# Paired mutations in a minibinder against 7,8-dihydroneopterin aldolase

The binder covered a surface of 7,8-dihydroneopterin aldolase from Bacillota made of a short helical segment, neighbouring strands and loops, where exposed rings lay among polar and charged side chains. A 92-residue minibinder, it faced this surface with its first two helices. All structures and binding outcomes were computed, not measured.

Target sequence: MAKIMLNDMEFITKHGACPHEYEFDQKFKVDVFMYTDCVLEAGATDDLSLTINYADAYDVVADIMYGDHVDLLETLAFRIGTDLLNTYAVIDKVKVEVRKMQPPITGFNGTAAVEVTIKR

Starting binder sequence: SEEEKEMEAKLLDFVEFQLDYAEGARSEDLTLEQRKSQAKLAAEYIQLALRKMPNADDEDFQEIYDKLEEAGDDVEAVIAALEELISILENR

Backbone model:
Amino acid sequence: MAKIMLNDMEFITKHGACPHEYEFDQKFKVDVFMYTDCVLEAGATDDLSLTINYADAYDVVADIMYGDHVDLLETLAFRIGTDLLNTYAVIDKVKVEVRKMQPPITGFNGTAAVEVTIKR
Amino acid sequence: SEEEKEMEAKLLDFVEFQLDYAEGARSEDLTLEQRKSQAKLAAEYIQLALRKMPNADDEDFQEIYDKLEEAGDDVEAVIAALEELISILENR
């Protein structure tokens, strides 16, 4: 099964349950993998109408990330995945990873992420 | 104003978190590039916060913003600017 990927999308906005996450922006990164067989036919025929427009898919992601504040990375990932499935009937499965680049954990210098896989 | 004092208290807490994060950049477990990346991120978050303060035009805030811009990814320069901002906020 082929996939279309939007990798390393960056959003500076407010999400999270910690008090400073309500008041101040932070950096999130999002990866999206859209599993669809349309890629093979579109590639064989060079037909733009048979595939997913990357720019439109990005706008679906951005609408969630720049939308209303949510407490959980799980919620961001779930909404992005369900909105992509609802927007593009050709997607069989979507995988979404949302990364918080500076989680509010004293002494932790890594990232925190949630990945969801949603099947049609 | 009372709104400004409330936001300055929230900013102080955020700067203290960012200072702790930037001080972690001195960890022996991190590469030089990781240390610089952490310092730069802390500086950028405080610059964004300063611009969104209701009193963003405050001369002390503008000076700290400029110091963070000049510091870039210099771990010690970022830490020094954050410590200065804490001192400013604590003395208001």

Every mutation was in the binder, and each variant was built on, and compared with, the best design so far.

## Phe14 to Ile and Gln38 to Met

Given Phe14 to Ile and Gln38 to Met, the binder was predicted to bind worse, and the starting design was retained. Phe14, in helix 1, had packed against target His20 and Phe24, and Gln38, in helix 2, against target Asn109. The variant could not be placed reliably on the target. Losing an aromatic ring that met two target rings was a plausible cause, although the mutations were not tested separately.

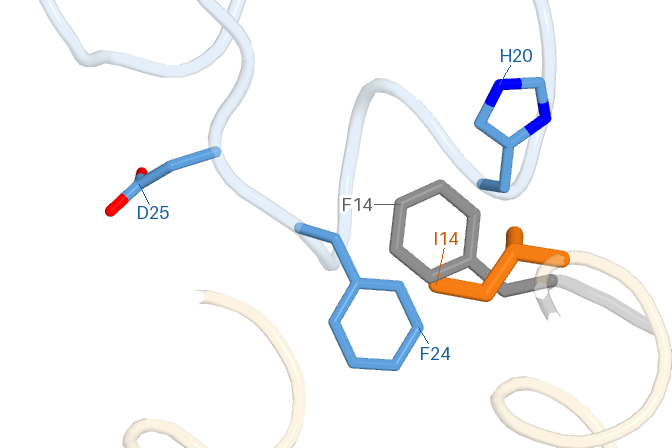
Phe14 to Ile beside target His20, Phe24 and Asp25, with the old side chain gray, the new one orange and target residues blue. Dashes in these pictures mark polar contacts in a single prediction; the text goes by what most predictions agree on, which may be fewer bonds.

## Phe17 to Ile and Tyr45 to Leu

As for Phe17 to Ile with Tyr45 to Leu, predicted binding improved, and both were carried forward. In helix 1, Phe17 had touched target His20, Gln102 and Pro104; isoleucine kept only Pro104. In helix 2, leucine kept Tyr45's contact with target Gln26 but lost those with Lys27 and Gln102, including a hydrogen bond to the Lys27 backbone.

These losses did not explain the gain, but smaller side chains may have let the helices settle differently. Binder Met7 and Lys10 reached target Glu23 and Pro19, respectively, and binder Asp20 hydrogen-bonded to the target Gly107 backbone, while binder Gln38 left target Asn109.

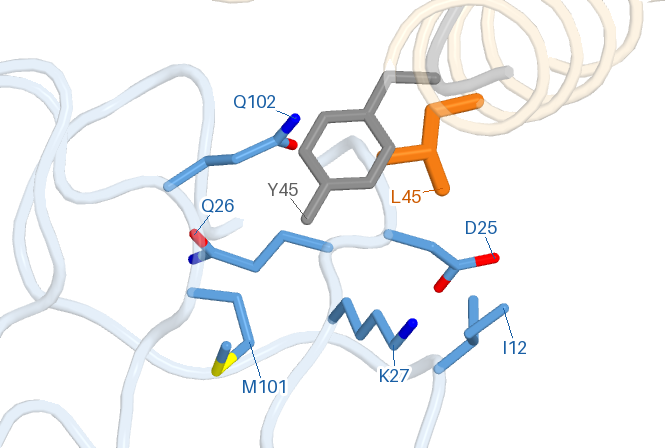
Tyr45 to Leu near target Gln26, Lys27 and Gln102.

## Tyr21 to Glu and Gln38 to Ile

Tyr21 to Glu with Gln38 to Ile probably bound more loosely than the best design so far, by prediction, and was discarded. Tyr21, in helix 1, had lain against target Gln102 and Asn109 and hydrogen-bonded to the backbone of target Pro103 and Gly110. Glutamate kept only the Gln102 contact. Ile38 merely grazed target Gln102, apparently too little to compensate.

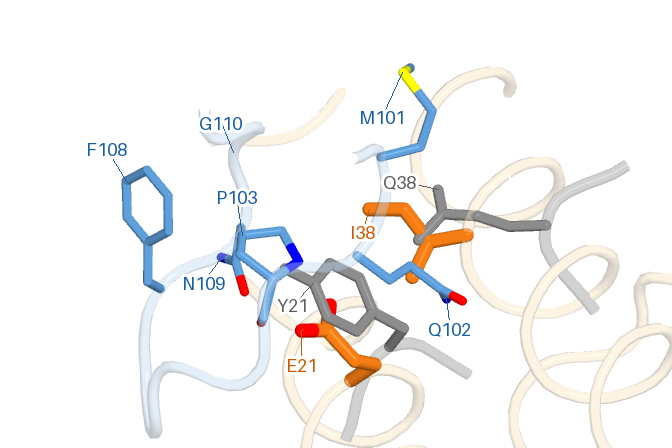
Tyr21 to Glu and Gln38 to Ile near target Gln102, Pro103, Asn109 and Gly110.

## Asp20 to Glu and Tyr21 to Glu

When the binder received Asp20 to Glu and Tyr21 to Glu, its predicted binding fell, and neither was kept. The longer Glu20 preserved the hydrogen bond to target Gly107 and added packing against target Thr106. Glu21 again touched only target Gln102. Two setbacks sharing this mutation suggested that the target loop suited tyrosine's ring and hydroxyl better than a carboxylate.

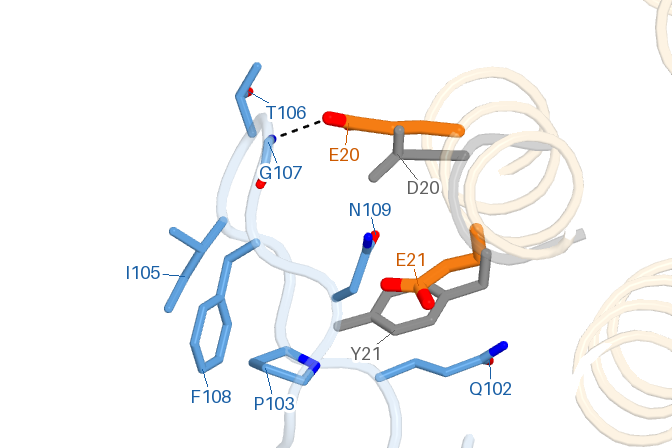
Asp20 to Glu and Tyr21 to Glu near target Gln102, Thr106, Gly107 and Asn109.

## Leu41 to Asn and Leu45 to Ala

With Leu41 to Asn and Leu45 to Ala, both in helix 2, the binder ended up weaker in the prediction, and both leucines stayed. Asn41 traded packing against target Lys27 and Gln102 for a hydrogen bond to Lys27, and Ala45 no longer reached target Gln26. An exposed hydrogen bond competes with water and may not have repaid the lost nonpolar contact.

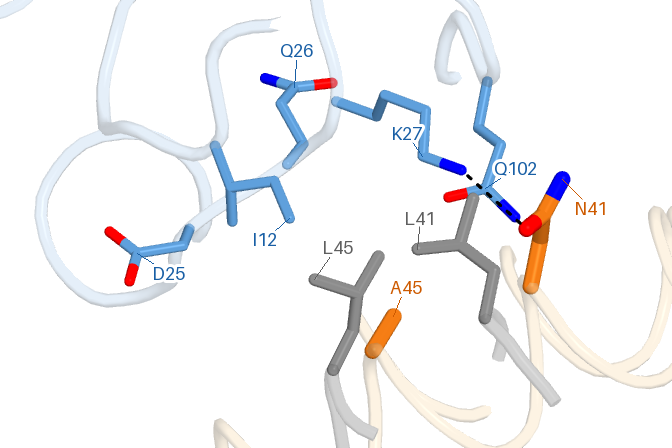
Leu41 to Asn and Leu45 to Ala near target Gln26, Lys27 and Gln102.

## Gly24 to Leu and Ser27 to Asp

Gly24 to Leu with Ser27 to Asp was predicted to bind more tightly and became the best design so far. Gly24, in helix 1, had only brushed target Asn109, whereas leucine packed against it. Binder position 27, in a loop, made no lasting target contact with either side chain, and binder Asp20 lost its hydrogen bond to target Gly107. Added packing and leucine's greater helix propensity could explain the gain, though a contribution from Asp27 could not be excluded.

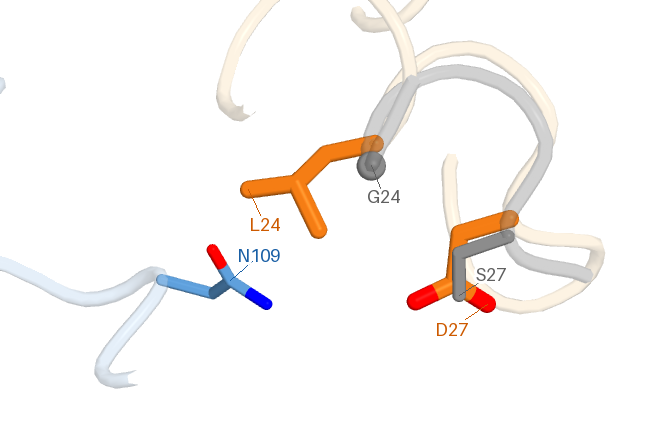
Gly24 to Leu and Ser27 to Asp, shown with target Asn109.

## Gln38 to Ile and Leu48 to Ile

Given Gln38 to Ile and Leu48 to Ile, the binder was expected to bind better, and both were adopted. In helix 2, Ile38 packed against target Asn109, which the glutamine had ceased to touch. Ile48 packed against target Asp25, where leucine had only skimmed Asp25 and Ile12. Binder Leu24 also reached target Gly107, and binder Leu41 reached target Met101. Binder Lys10 shifted from target Pro19 and His20 to Phe24, and binder Met7 left target Glu23.

Ile38 had earlier accompanied a predicted loss alongside Glu21, so its value may have depended on its neighbours, or that loss may have come from Glu21.

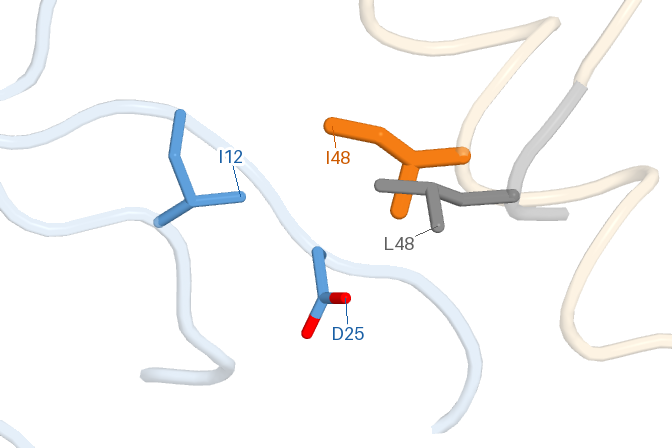
Leu48 to Ile beside target Ile12 and Asp25.

## Leu11 to Trp and Ala49 to Ser

As for Leu11 to Trp with Ala49 to Ser, predicted binding declined, and the pair was dropped. Leu11 in helix 1 and Ala49 in helix 2 had both packed against target Phe24. Tryptophan kept that contact without finding another, and serine nearly lost it. Extra bulk or a polar hydroxyl may have fitted poorly around this nonpolar ring.

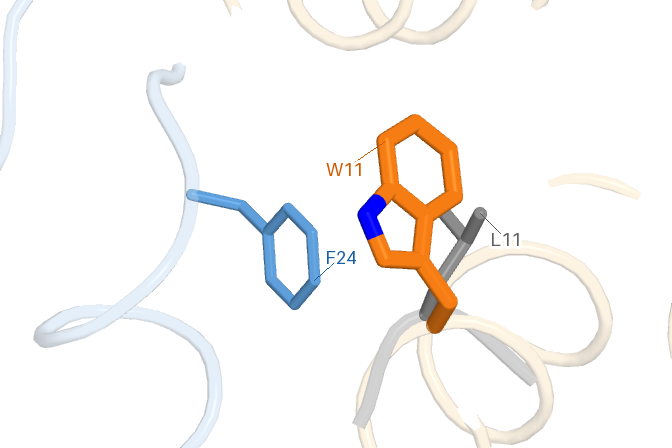
Leu11 to Trp beside target Phe24.

## Ile38 to Ser and Glu44 to Tyr

Ile38 to Ser with Glu44 to Tyr was predicted to be far looser than the best design so far and was set aside. Serine lost the contact with target Asn109. Glu44, in helix 2, had formed a salt bridge with target Lys27 while lying near the like-charged target Glu10; tyrosine exchanged both for packing against target Ile12. Binder Leu24 and Leu41 also lost target Gly107 and Met101, respectively. New helix 1 contacts with target Pro19, Glu23 and Pro104 apparently did not offset these losses.

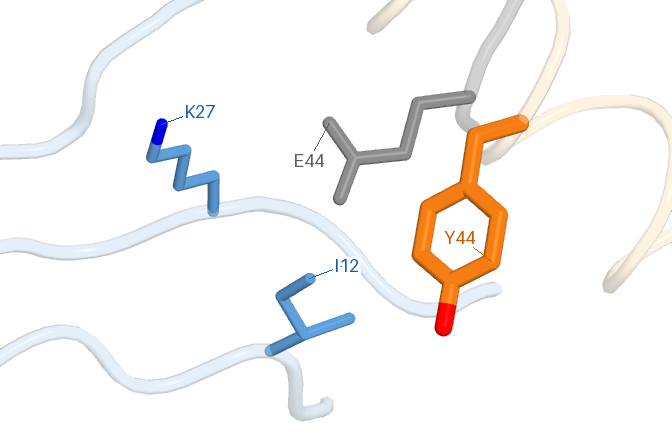
Glu44 to Tyr near target Ile12 and Lys27.

## Ile17 to Glu and Ile38 to Glu

When given Ile17 to Glu and Ile38 to Glu, the binder was predicted to bind far worse, and both isoleucines were retained. They had been packing against target His20 and Asn109, respectively. No dependable binding arrangement emerged for the variant. Placing charges at two packing positions, at the cost of shedding their water, was a possible cause.

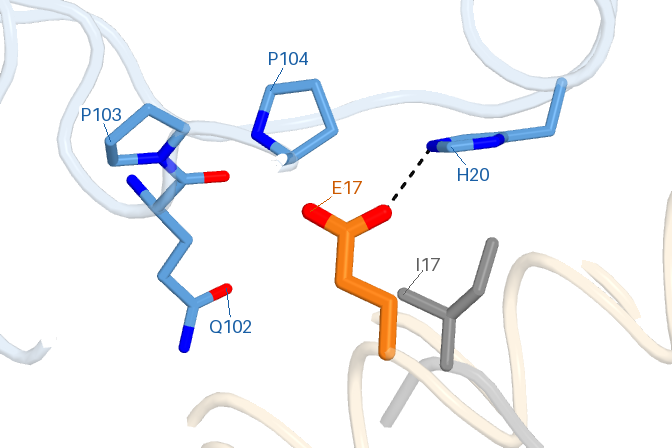
Ile17 to Glu near target His20, Gln102, Pro103 and Pro104.

## Leu24 to Tyr and Glu44 to Asp

With Leu24 to Tyr and Glu44 to Asp, predicted binding ended up much weaker, and neither was kept. Tyrosine preserved leucine's packing against target Gly107 and Asn109, added Phe108 and hydrogen-bonded to the Gly107 backbone. However, binder Ile38 lost target Asn109, and the shorter Asp44 lost the salt bridge to target Lys27. The large ring may have displaced Ile38, and negative charge at position 44 seemed insufficient without glutamate's reach.

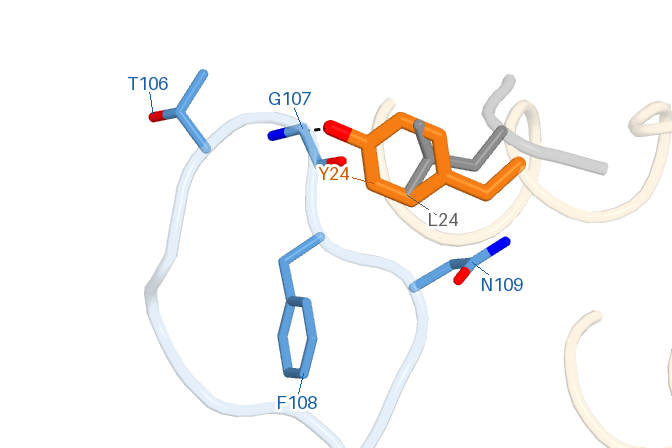
Leu24 to Tyr beside target Gly107, Phe108 and Asn109.

## Leu11 to Phe and Ile48 to Thr

Leu11 to Phe with Ile48 to Thr was computed to be far looser and was rejected. Phe11 still packed against target Phe24, but the smaller, more polar Thr48 scarcely met target Asp25. Binder Lys10 moved from target Phe24 to Pro19 and His20, while binder Leu24 and Ile38 lost target Gly107 and Asn109, respectively. This largely reversed the shifts seen when Ile38 and Ile48 were adopted, suggesting that the binder sat differently.

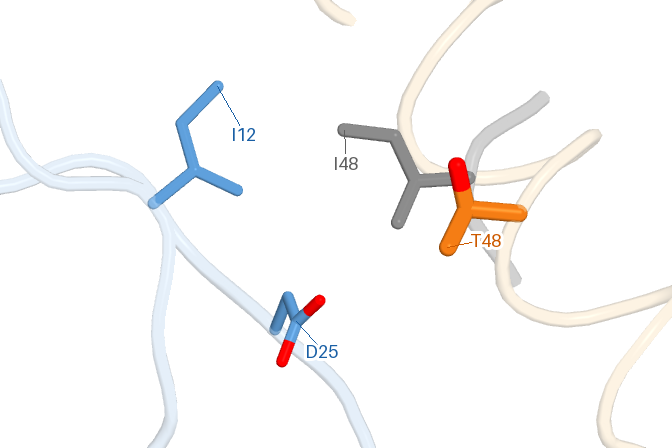
Ile48 to Thr beside target Ile12 and Asp25.

## Gln18 to Leu and Leu30 to Ala

Given Gln18 to Leu and Leu30 to Ala, the binder was expected to bind far worse, and the pair was not adopted. Gln18, in helix 1, had hydrogen-bonded to target Gln102; leucine could only pack there, possibly leaving the target amide unpartnered. Ala30, in a loop, lost a marginal contact with target Asn109, and binder Ile38 also left that residue. Binder Ile17 moved from target His20 to Pro104.

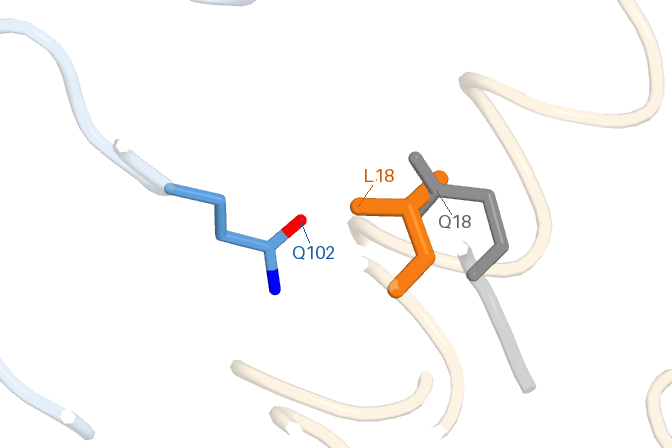
Gln18 to Leu beside target Gln102.

## Phe14 to Tyr and Leu41 to Asn

As for Phe14 to Tyr with Leu41 to Asn, predicted binding dropped sharply, and both were discarded. Tyr14 kept the contacts with target His20 and Phe24 and added a hydrogen bond to the target Asp25 backbone. Asn41 packed against and hydrogen-bonded to target Lys27 but lost Met101, and binder Ile38 lost target Asn109. The new hydrogen bonds apparently did not replace the lost packing.

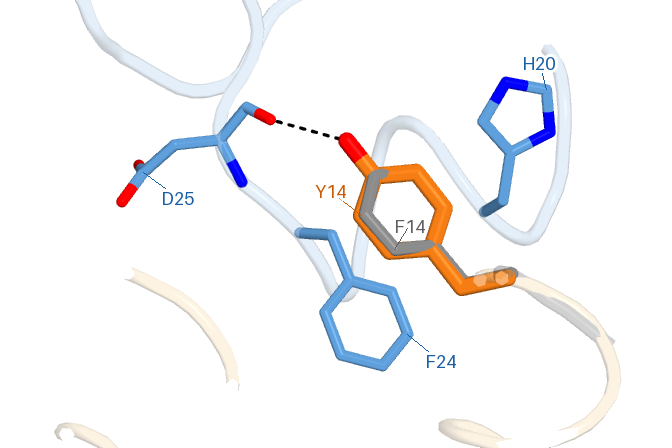
Phe14 to Tyr near target His20, Phe24 and Asp25.

## Leu41 to Asn and Leu45 to Tyr

Leu41 to Asn with Leu45 to Tyr was predicted to be looser than the best design so far and was not kept. The restored Tyr45 regained its original contacts with target Gln26, Lys27 and Gln102, including the backbone hydrogen bond. Asn41 left target Met101 and only grazed Lys27. Every variant carrying Asn41 had fared worse, pointing to a preference for leucine there, although it was never mutated alone.

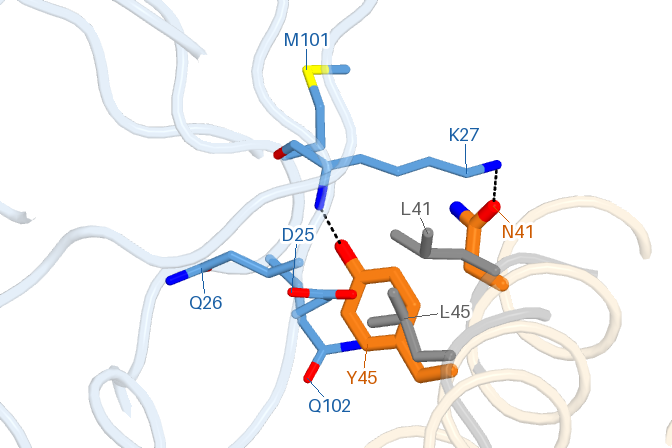
Leu41 to Asn and Leu45 to Tyr near target Gln26, Lys27, Met101 and Gln102.

## Lys10 to Phe and Leu11 to Ala

When the binder received Lys10 to Phe and Leu11 to Ala, predicted binding fell steeply, and neither was retained. Phe10, in helix 1, still packed against target Glu23 and Phe24 but could not form lysine's salt bridge with Glu23. Ala11 hardly reached target Phe24. Loss of either the charge pair or the nonpolar cover could have been responsible.

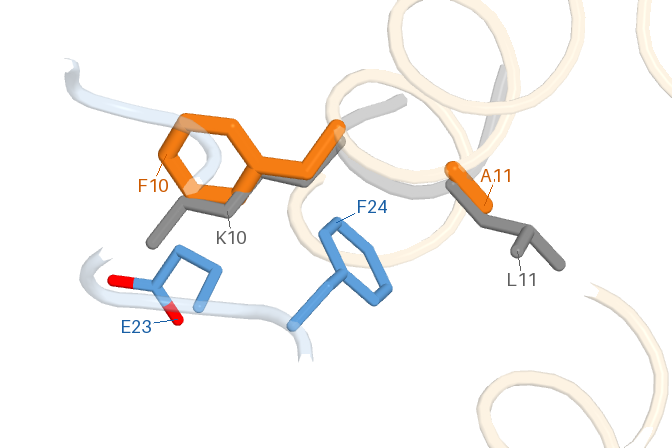
Lys10 to Phe and Leu11 to Ala beside target Glu23 and Phe24.

## Phe14 to Lys and Tyr21 to Leu

With Phe14 to Lys and Tyr21 to Leu, the binder ended up far weaker in the prediction, and both were rejected. Phe14 had packed against target His20 and Phe24, and Tyr21, by this stage, against target Gln102 alone. The variant's position on the target was uncertain, so no new contacts could be assigned. Both variants lacking a ring at position 14 had this problem, suggesting that the ring helped seat the binder.

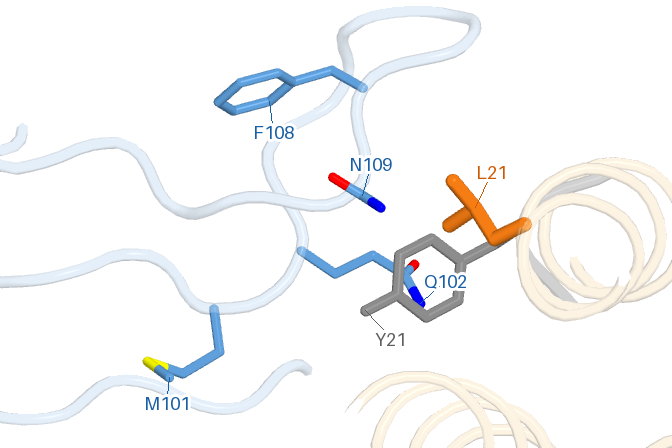
Tyr21 to Leu, with the variant laid onto the earlier design's pose, near target Met101, Gln102, Phe108 and Asn109.

## The final design

The best design overall carried Phe17 to Ile, Gly24 to Leu, Ser27 to Asp, Gln38 to Ile, Tyr45 to Leu and Leu48 to Ile. It was predicted to bind far better than the starting design, and its interface was modelled with confidence.

Final binder sequence: SEEEKEMEAKLLDFVEIQLDYAELARDEDLTLEQRKSIAKLAAELIQIALRKMPNADDEDFQEIYDKLEEAGDDVEAVIAALEELISILENR

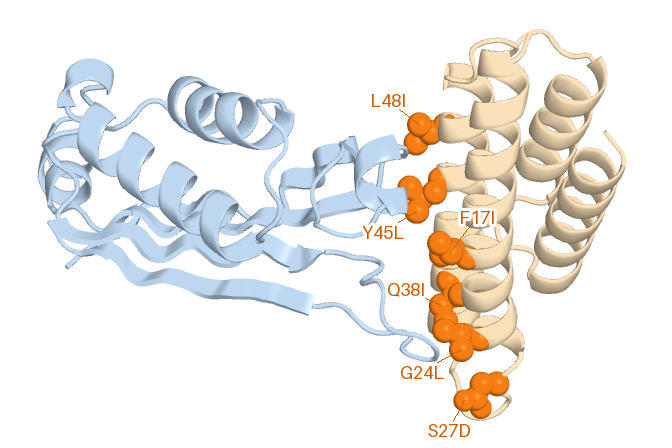
The final complex, with the target pale blue, the binder pale orange and side chains differing from the start as orange spheres.

## What the predictions favored at this surface

Because mutations came in pairs, preferences at single positions remained inferences. The predictions favored nonpolar cover for target Phe24 from binder Leu11, Phe14 and Ala49, with the Phe14 ring and Ile17 also meeting target His20. Medium-sized aliphatic side chains suited the rest of the packing: binder Leu24 and Ile38 at target Asn109, Leu41 at target Lys27 and Met101, Leu45 at target Gln26, and Ile48 at target Asp25.

The favored polar contacts were salt bridges from binder Lys10, Glu44 and the untested Lys52 to target Glu23, Lys27 and Asp25, respectively. Binder Gln18 hydrogen-bonded to target Gln102, and binder Tyr21 lay against the same residue.

The predictions argued against removing the rings at binder positions 14 and 21, enlarging Leu11 or Leu24 to aromatics, shortening Glu44, and putting small, polar or charged residues at the aliphatic packing positions. Extra hydrogen bonds did not rescue predicted binding when neighbouring packing was lost.